# Reshaping a minibinder against a Lachnoclostridium ABC transporter-related protein

Our target was an ABC transporter-related protein from Lachnoclostridium, or possibly one domain of it.

Target sequence: MIRFVSIIYVKHVYLGGKMSKKTIVLQVVGLTKQYRGHKVVNCISLTGYSSEIFGILGQKGDGKTTIIKMVTGLLKKEEGTVIIGGYDLDYNYEDAIKEIGVLGNLPHLSEHLSGLENLYRFAKVKKIGKEQLEKVKILVSSQLDLYKKVKNYSAEMKLMLSIGISLLSNPKLIVLDEPTKDYNPIATRKVREFLKIISHEQGIGIVVSSTMLWEMEKLCDRVMILSKGVNLGTISIKELLDKDRNLEDFYLEQSSYYERKINVAEKGCTV

Starting binder: MTEREYWREDNELARNLADDPPPELQARFRAAIAAADRKELIRLLAYLKAFADRFEDKELYQSFADDIQRRIEERA

A model of the two together, with the target as the first chain:
């Protein structure tokens, strides 16, 4: 009885109301994964917003990929809840997954076709309307040559095309696991600028993982410091810079504080 | 009602609390909080937080969040 819910009064102005302001597109509470009693992800909570790039900064083995896989439904979590676009990943799986553009399952690009032909092919398969297709085409063409065959694309051009294809379904969230690893500085800058346009101008939330502290400072709006599966702290890059601090200082402060707390006190999951 | 239908409806309940919810809807969410075990409390907190940007009544939001967080800690 008490759980019989009336849902009639959902007040949405699609694209015009609350969706035109920063909205919550990802909510993670108490996310935990362990293998043989070792917690590789330990009670992680985070919030992702529309029009925002959220960074997960950590070293290899600190749990970044494991978090990404659990958030995108590719790996079963031990504990915690993941809400994507207002949908519970466990109980509204199909609705939740429709709101994510995930690069872990990159679309198979036809290398003998141009970037534009690939974009049209996926738009046809996904039954994407002409308005959204044109929007995505304009966005991607601002950053790469769509008339060039994909076999002649650089790695960053293939990545940007793949992101563009993910945008065809108009997702609320893009999730990227170390997207520019091993790229040269020019390629990294091109991808950074593209991601900023997607998020800040087109309203899409982005979650990105990296080991590269200085890149995260240039790319992200907020960064979570991840160490050995634990969130050491989350900070706004703008707030740091406004106080004449940088991400490196924050990282070192949080790492030092965490070492003292671990050595002195037992930590519980405080969602 | 199945567990899947139950949690789908609780997610929709939290979505509906954000915009001037009537006292009956508030009472239903309080009852869900009171009946929940630790795993369910974490889920209800996630539902509440997922719509925090839509809450017009910030004091109401915080009252729910504090109640849930307190109960999670009591069950730790």
């Amino acid at each position: 009885m008490i759980r019989f819910v009336s849902i009639i009064y959902v007040k949405h102005v699609y694209l015009g109301g609350k969706m035109s302001k920063k909205t919550i597109v990802l909510q993670v509470v108490g996310l935990t994964k362990q293998y043989r009693g070792h917690k590789v992800v330990n009670c992680i909570s985070l919030t992702g917003y529309s029009s925002e790039i959220f960074g997960i900064l950590g070293q290899k083995g600190d749990g970044k990929t494991t978090i990404i896989k659990m958030v995108t439904g590719l790996l079963k979590k031990e504990e915690g809840t993941v809400i994507i676009g207002g949908y519970d990943l466990d109980y509204n799986y199909e609705d939740a997954i429709k709101e994510i553009g995930v690069l872990g399952n990159l679309p198979h690009l036809s290398e003998h076709l141009s970037g534009l032909e690939n974009l049209y092919r996926f738009a046809k398969v996904k039954k994407i309307g002409k308005e959204q297709l044109e929007k995505v085409k304009i966005l991607v063409s601002s950053q790469l040559d769509l008339y060039k065959k994909v076999k002649n694309y650089s790695a960053e051009m293939k990545l940007m095309l793949s992101i563009g294809i993910s945008l065809l379904s108009n997702p609320k969230l893009i999730v990227l696991d170390e997207p520019t690893k091993d790229y040269n500085p020019i390629a990294t800058r091109k991808v950074r600028e593209f991601l900023k346009i997607i998020s800040h101008e087109q309203g899409i939330g982005i979650v990105v993982s990296s080991t590269m502290l200085w890149e995260m400072e240039k790319l992200c709006d907020r960064v979570m410091i991840l160490s050995k599966g634990v969130n050491l702290g989350t900070i706004s890059i703008k707030e740091l810079l406004d106080k004449d601090r940088n991400l490196e200082d924050f990282y070192l402060e949080q790492s030092s504080y965490y070492e003292r707390k671990i050595n002195v006190a037992e930590k519980g999951c405080t969602v | 009602m199945t567990e899947r239908e139950y949690w789908r409806e609780d997610n929709e309940l939290a979505r509906n609390l954000a915009d001037d919810p009537p006292p009956e809807l508030q009472a239903r969410f309080r009852a869900a909080i009171a009946a929940a075990d630790r795993k369910e409390l974490i889920r209800l907190l996630a539902y509440l937080k997922a719509f925090a940007d839509r809450f017009e009544d910030k004091e109401l939001y915080q009252s729910f969040a504090d109640d849930i967080q307190r109960r999670i800690e009591e069950r730790a």

Every structure and every verdict on binding here came from computation, and none from experiment.

## Trial 1

We began with two substitutions in the binder, R to E at position 4 and A to V at position 32. R4, on helix 1, rested against the target's Y91, while A32, on helix 2, had no lasting contact with the target.

The predicted effect was negative, so the starting design remained the running best. E4 still lay against Y91 and V32 stayed out of contact, although the binder sat differently. The charge reversal is a tempting explanation, but the contacts did not reveal a cause.

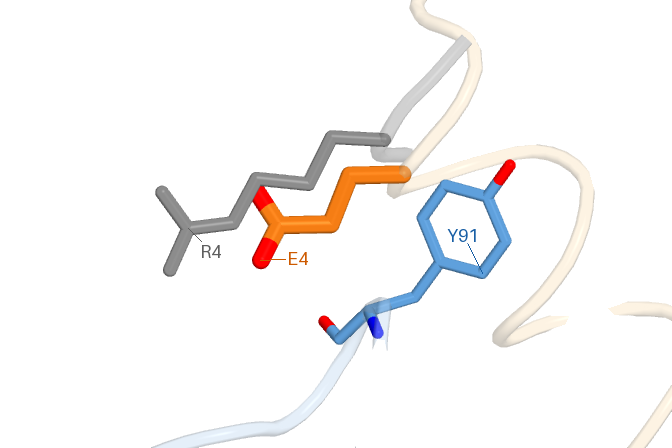
R to E at binder position 4 beside target Y91, with the old side chain in gray, the new one in orange and target residues in blue. Here and below, any dashes link polar atoms that lie close in one sampled model; the description keeps to bonds found in a majority of the models.

## Trial 2

Next came R to D at position 4, again beside target Y91, with A to K at position 35, a helix 2 site away from the interface.

The prediction was essentially unchanged, and we kept the starting design. D4 maintained the contact with Y91, and K35 found no partner. Notice what this does to our tempting explanation: a negative charge at position 4 could apparently be tolerated, at least in this pairing.

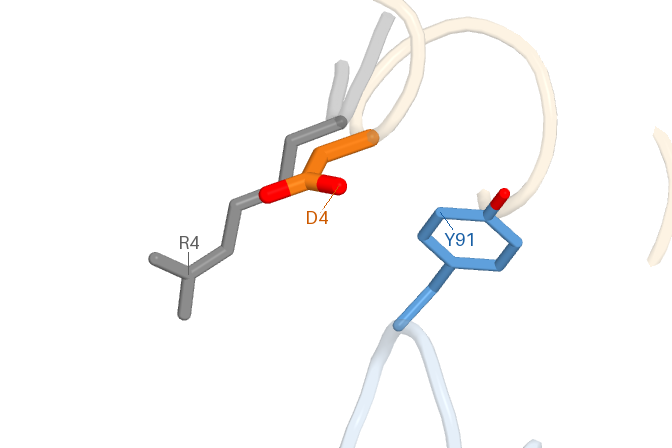
R to D at binder position 4, with target Y91.

## Trial 3

Here the substitutions were N to Q at position 16 and R to H at position 38. N16 made no regular contact, and R38, on helix 3, only grazed the target's E79 and C269.

This pair was expected to help, and it became the running best. H38 formed a hydrogen bond to the backbone of C269, while Q16 remained off the interface. As the binder resettled, its R8 met target N92, its N11 bonded to the backbone of D88, and its R43 reached T81. The gain may have come from this broader fit, and neither substitution can claim it alone.

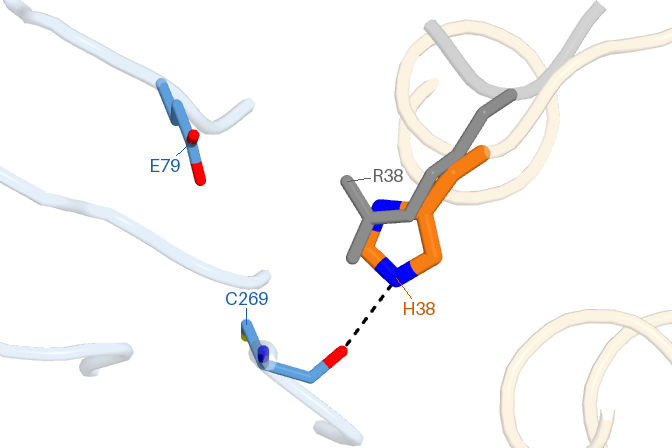
R to H at binder position 38, with target E79 and C269.

## Trial 4

We then had H to R at position 38, together with K to L at position 58. H38 held the hydrogen bond to target C269, and K58, on helix 4, had no steady partner.

The predicted effect was strongly negative, and both were dropped. Locally, things looked attractive: R38 kept the backbone bond and added a salt bridge to target E79, and L58 met target F4. But the binder moved, its R8 lost Y91 and N92, and its N11 lost the bond to D88. The new contacts plausibly came at the cost of helix 1's grip.

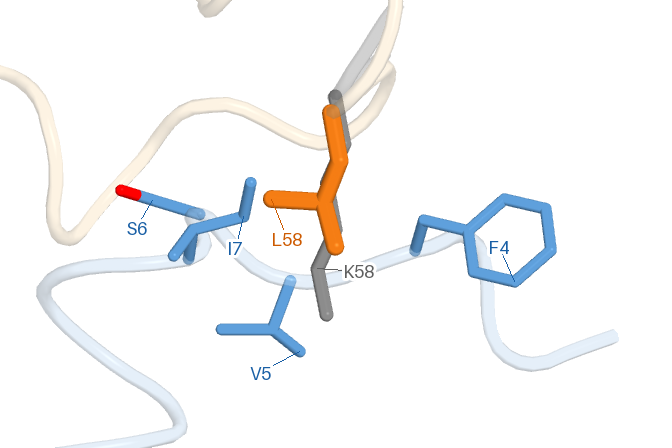
K to L at binder position 58, with target F4, V5, S6 and I7.

## Trial 5

Now consider the middle of helix 3, with Y to L at position 47 and K to H at position 49. Y47 lay against the target's I83 and D88 and hydrogen-bonded to D88. K49 leaned on target Q27.

Together they were expected to hurt, and the running best stood. L47 retained I83 but, having no hydroxyl, could not bond to D88. H49 touched target F4, V5 and I8 as well as Q27. Other contacts appeared as the binder shifted, yet its E3 and W7 both let go of Y91. Those losses around D88 and Y91 probably outweighed the additions.

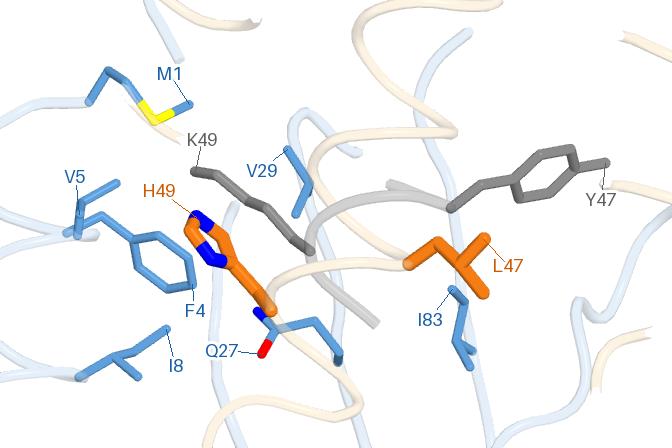
K to H at binder position 49 and Y to L at position 47, with target residues including F4, V5, I8, Q27 and I83.

## Trial 6

Three substitutions came together: N to L at position 11, I to M at position 42, and K to M at position 49. N11 bonded to the backbone of target G86 and D88, I42 sat against V29 and V271, and K49 against Q27.

The predicted effect was positive, and all three entered the running best. L11 traded its hydrogen bonds for packing against target Y87. M49 contacted target I8 and Q27, while M42 only brushed the old partners of I42. In the adjusted pose, binder R15 bonded to the backbone of G86 and A50 reached Q27, though H38 lost C269, and Q69 and I72 lost T270. Leucine against an aromatic ring and methionine along a glutamine are both reasonable ways to bury nonpolar surface, but their contributions could not be separated.

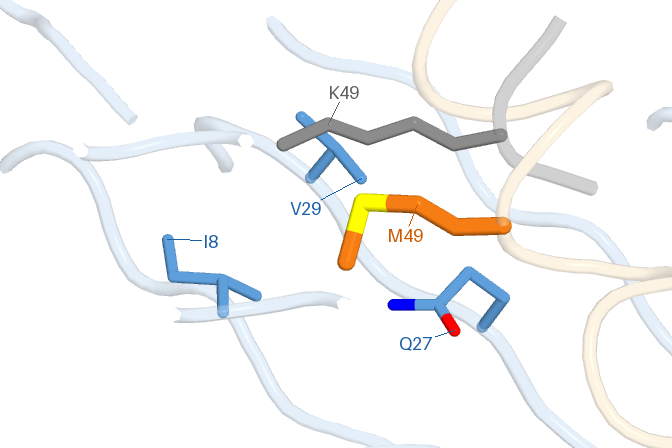
K to M at binder position 49, with target I8, Q27 and V29.

## Trial 7

This trial combined H to R at position 38 with A to Y at position 65. By now H38 had no stable contact, and A65, on helix 4, touched target V5.

The combination was expected to help, so we carried it forward as the running best. R38 restored the hydrogen bond to the backbone of C269, perhaps through its longer reach, while Y65 only skimmed target V271. Remember that the same substitution at 38 was part of a large predicted loss in trial 4. Its companion and the surrounding design both differed here, so that loss need not have been arginine's doing.

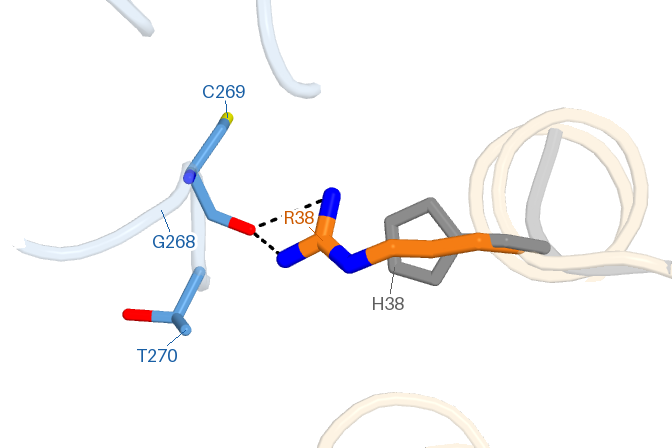
H to R at binder position 38, with target G268, C269 and T270.

## Trial 8

Next were R to D at position 38, R to I at position 43, and Y to I at position 65. R38 bonded to target C269, and Y65 lightly touched V271. R43 lay against T81 and Y91 and formed salt bridges with D88 and D90.

The predicted effect was severely negative, and none was kept. The variant could not be placed reliably on the target, so we had no new contacts to read. Removing the positive charge that faced the target's aspartates is a likely cause, although the other substitutions may have contributed.

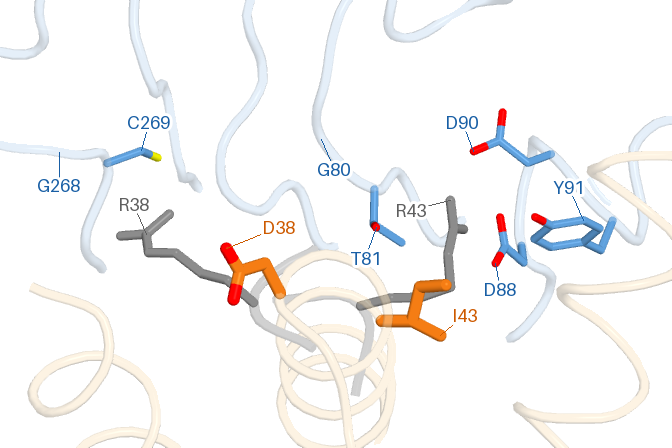
R to I at binder position 43 and R to D at position 38, laid onto the earlier design's pose, with target residues including T81, D88, D90, Y91 and C269.

## Trial 9

On helix 4 we had Y to A at position 65 and Q to L at position 69. Y65 was at the edge of target V271, and Q69 hydrogen-bonded to that residue's backbone.

These were expected to hurt, leaving the running best in place. L69 settled against target I7 and V10, with A65 just reaching V10. As the pose changed, binder L45 and M49 also met this N-terminal stretch, but M49 lost V271 and R8 lost N92. The added hydrophobic contact apparently did not repay the lost hydrogen bond and packing.

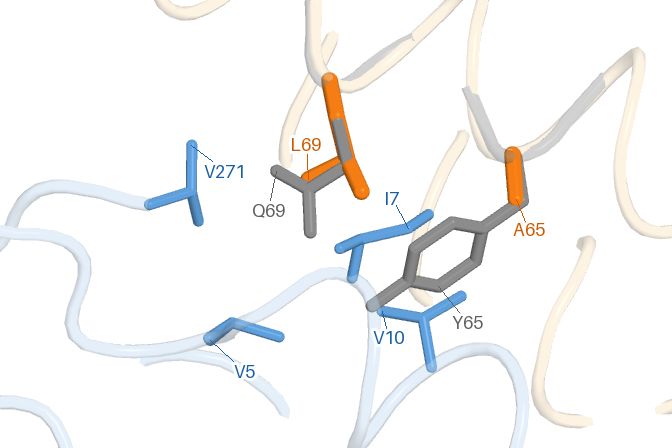
Q to L at binder position 69 and Y to A at position 65, with the old binder laid onto the new pose beside target V5, I7, V10 and V271.

## Trial 10

The next pair was E to Q at position 3 and M to S at position 49. E3 both touched and hydrogen-bonded to target Y91, while M49 by this point spanned Q27 and V271.

Here the predicted effect was large and negative, and the pair was discarded. Q3 had no dependable contact. S49 gained a hydrogen bond to Q27 but no longer reached V271. Binder Y47 picked up T81, yet R8 lost Y91 and N92, and R43 lost its salt bridge to D88. Loosening several parts of the interface at once may explain the size of the drop.

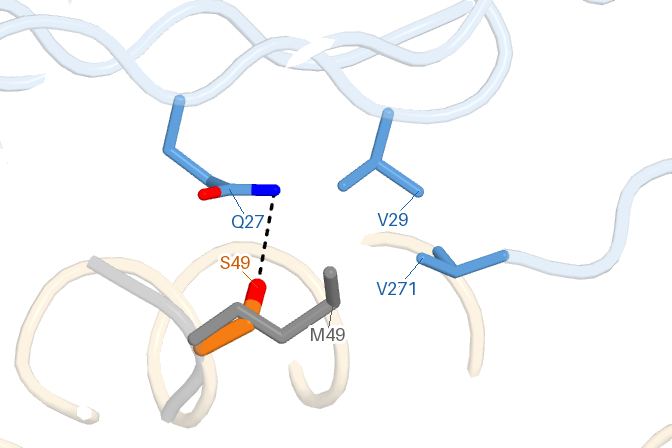
M to S at binder position 49, with target Q27, V29 and V271.

## Trial 11

Two conservative substitutions followed, F to W at position 51 and D to E at position 53. F51 covered target G86. D53 lay against T23 and I24 and bonded to the backbone of I24.

They were expected to hurt, and we did not keep them. Both new side chains preserved the old contacts, but binder R15 lost its bond to the backbone of G86. The bulkier tryptophan may have crowded that spot, though the contacts offered only a thin explanation.

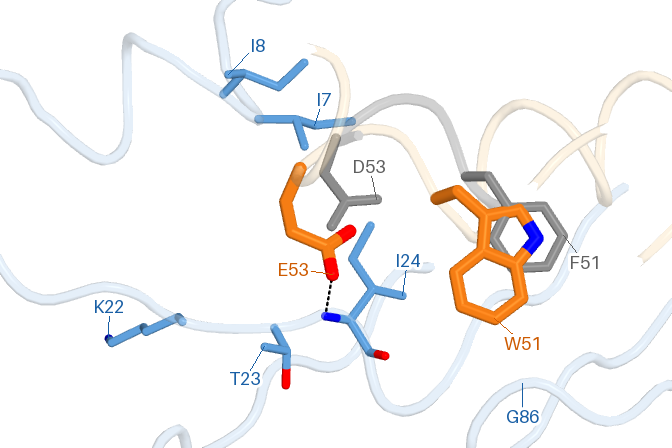
D to E at binder position 53 and F to W at position 51, with target residues including T23, I24 and G86.

## Trial 12

Helix 3 then received R to A at position 38, R to F at position 43, and A to Y at position 50. R38 held target C269, R43 paired with D88 and D90, and A50 nestled against Q27 and I83.

The trio was expected to hurt badly, and the running best stayed. No trustworthy binding arrangement emerged. Phenylalanine cannot replace salt bridges, and tyrosine may have been too large for the space alanine occupied. As in trial 8, both arginines went together, so we could not tell which mattered more.

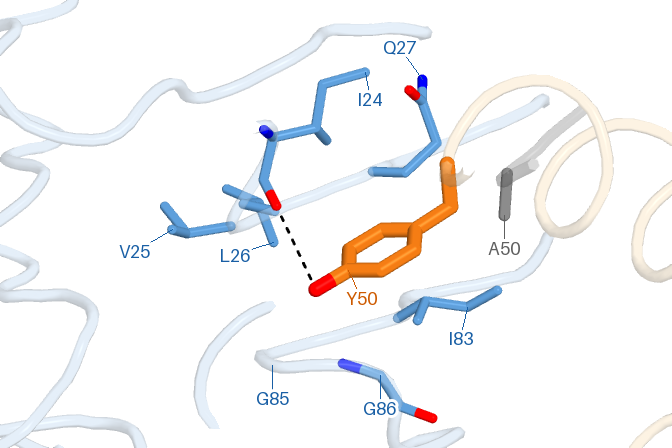
A to Y at binder position 50, with target residues including I24, Q27, I83 and G86.

## Trial 13

Back on helix 1, we had R to E at position 4 and W to M at position 7. Both old residues lay against target Y91. In this design, R4 also bonded to the backbone of Y91 and formed a salt bridge with E94.

The predicted effect was negative, and neither was retained. E4 and M7 still touched Y91, but the polar links from position 4 disappeared. Binder E3 lost Y91 and R8 lost N92, while Y47 gained T81. The cluster around Y91 probably loosened, although aspartate's tolerance in trial 2 cautions against blaming charge alone.

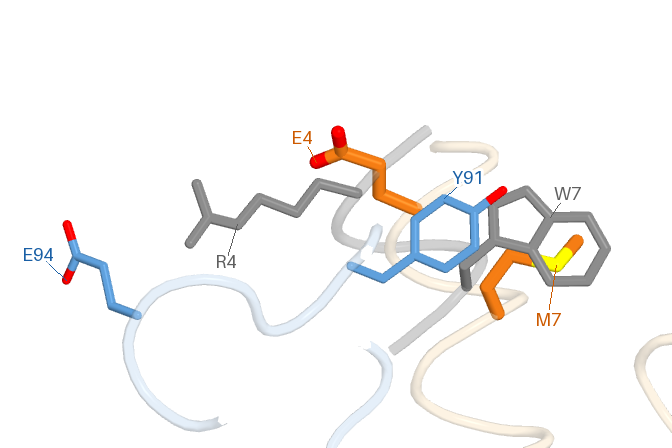
R to E at binder position 4 and W to M at position 7, with target Y91 and E94.

## Trial 14

Then came L to A at position 41 and Q to R at position 69. L41, on helix 3, had no persistent target contact, and Q69 bonded to the backbone of target V271.

This pair was expected to hurt and was set aside. A41 remained out of contact, and R69 merely grazed V271. As in trial 9, losing the glutamine's hydrogen bond accompanied a poorer prediction, though shrinking L41 might also have disturbed the binder's own packing.

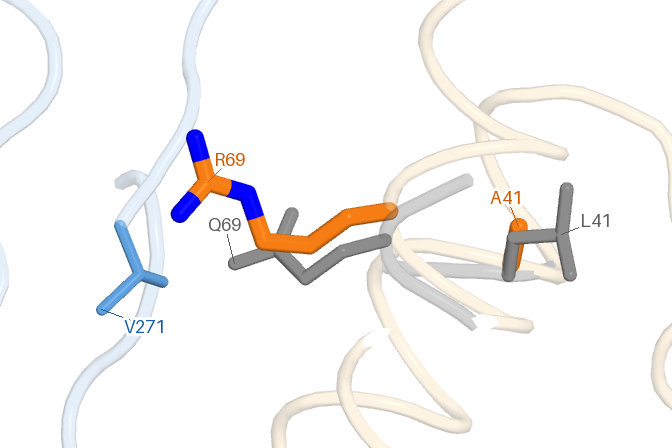
Q to R at binder position 69 and L to A at position 41, with target V271.

## Trial 15

Here we had A to S at position 46, M to G at position 49, and A to K at position 52. A46 fitted against target V29 and T81, M49 against Q27 and V271, and A52 lightly touched I24.

The predicted effect was sharply negative, so the running best held. S46 and K52 kept much the same contacts, but G49 made only faint contact with I24 and Q27, and binder R8 lost N92. Glycine is the natural suspect, since it removes packing surface and tends to destabilize helices, but it was not tried alone.

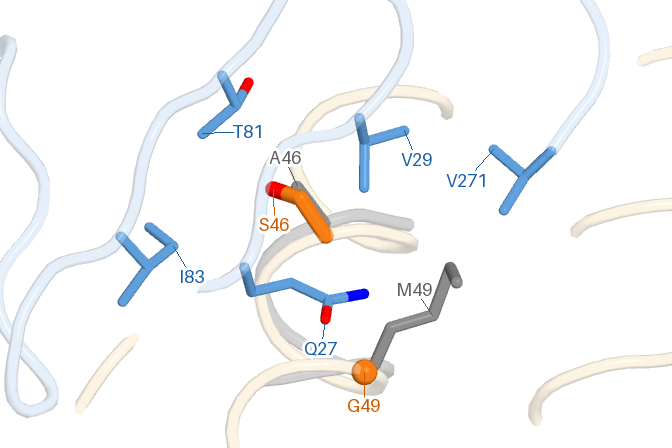
A to S at binder position 46 and M to G at position 49, with target Q27, V29, T81, I83 and V271.

## Trial 16

This trial paired E to V at position 3 with D to A at position 53. E3 hydrogen-bonded to target Y91, and D53 to the backbone of I24 while also touching T23.

These substitutions were expected to hurt, and both were rejected. V3 still touched Y91 and A53 still touched I24, but the hydrogen bonds and the T23 contact were gone. Nonpolar contact alone was apparently insufficient at one or both sites.

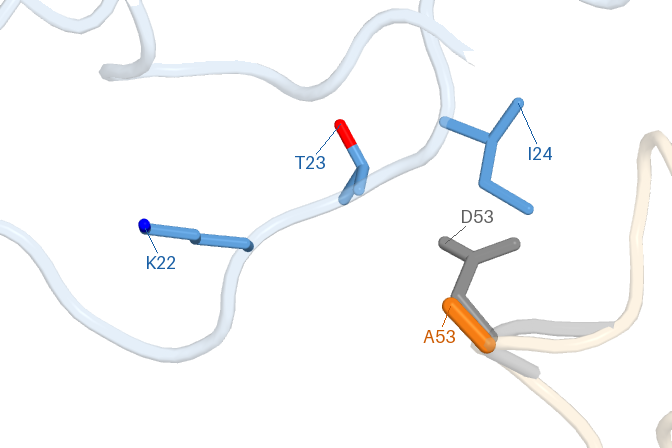
D to A at binder position 53, with target K22, T23 and I24.

## What this target wants

The best design overall was the one from trial 7, with a confidently modelled interface and far better predicted binding than the start. It carried L11, Q16, M42, M49 and Y65, with position 38 back at its original arginine.

Final binder: MTEREYWREDLELARQLADDPPPELQARFRAAIAAADRKELMRLLAYLMAFADRFEDKELYQSFYDDIQRRIEERA

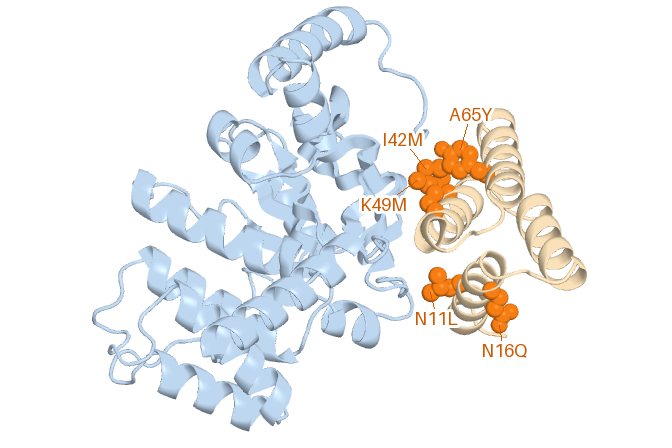
The whole final complex, with the target in pale blue, the binder in pale orange and side chains that differ from the start as orange spheres.

Because substitutions always came in groups, the preferences at individual positions are inferences. On binder helix 1, the predictions favor E3, R4, W7 and R8 gathered around target Y91, offering both packing and hydrogen bonds. Further along, they favor a hydrophobic L11 against Y87, with R15 bonding to the backbone of G86.

On helix 3, they favor a positive R43 facing target D88 and D90, and a Y47 that can both cover I83 and bond to D88. Small residues at binder positions 46 and 50 fit against the target's strands, while a long nonpolar M49 spans Q27 and V271 and F51 covers G86. At the edges, the favored design uses polar side chains to hold the target's backbone: R38 to C269, D53 to I24 and Q69 to V271.

The predictions argue against removing R38 and R43 together, shrinking position 49, adding bulk at 50 or 51, or giving up the hydrogen bonds at 3, 47, 53 and 69. They also disfavor new contacts with the target's N-terminal stretch when these cost helix 1 its hold around Y91 and N92.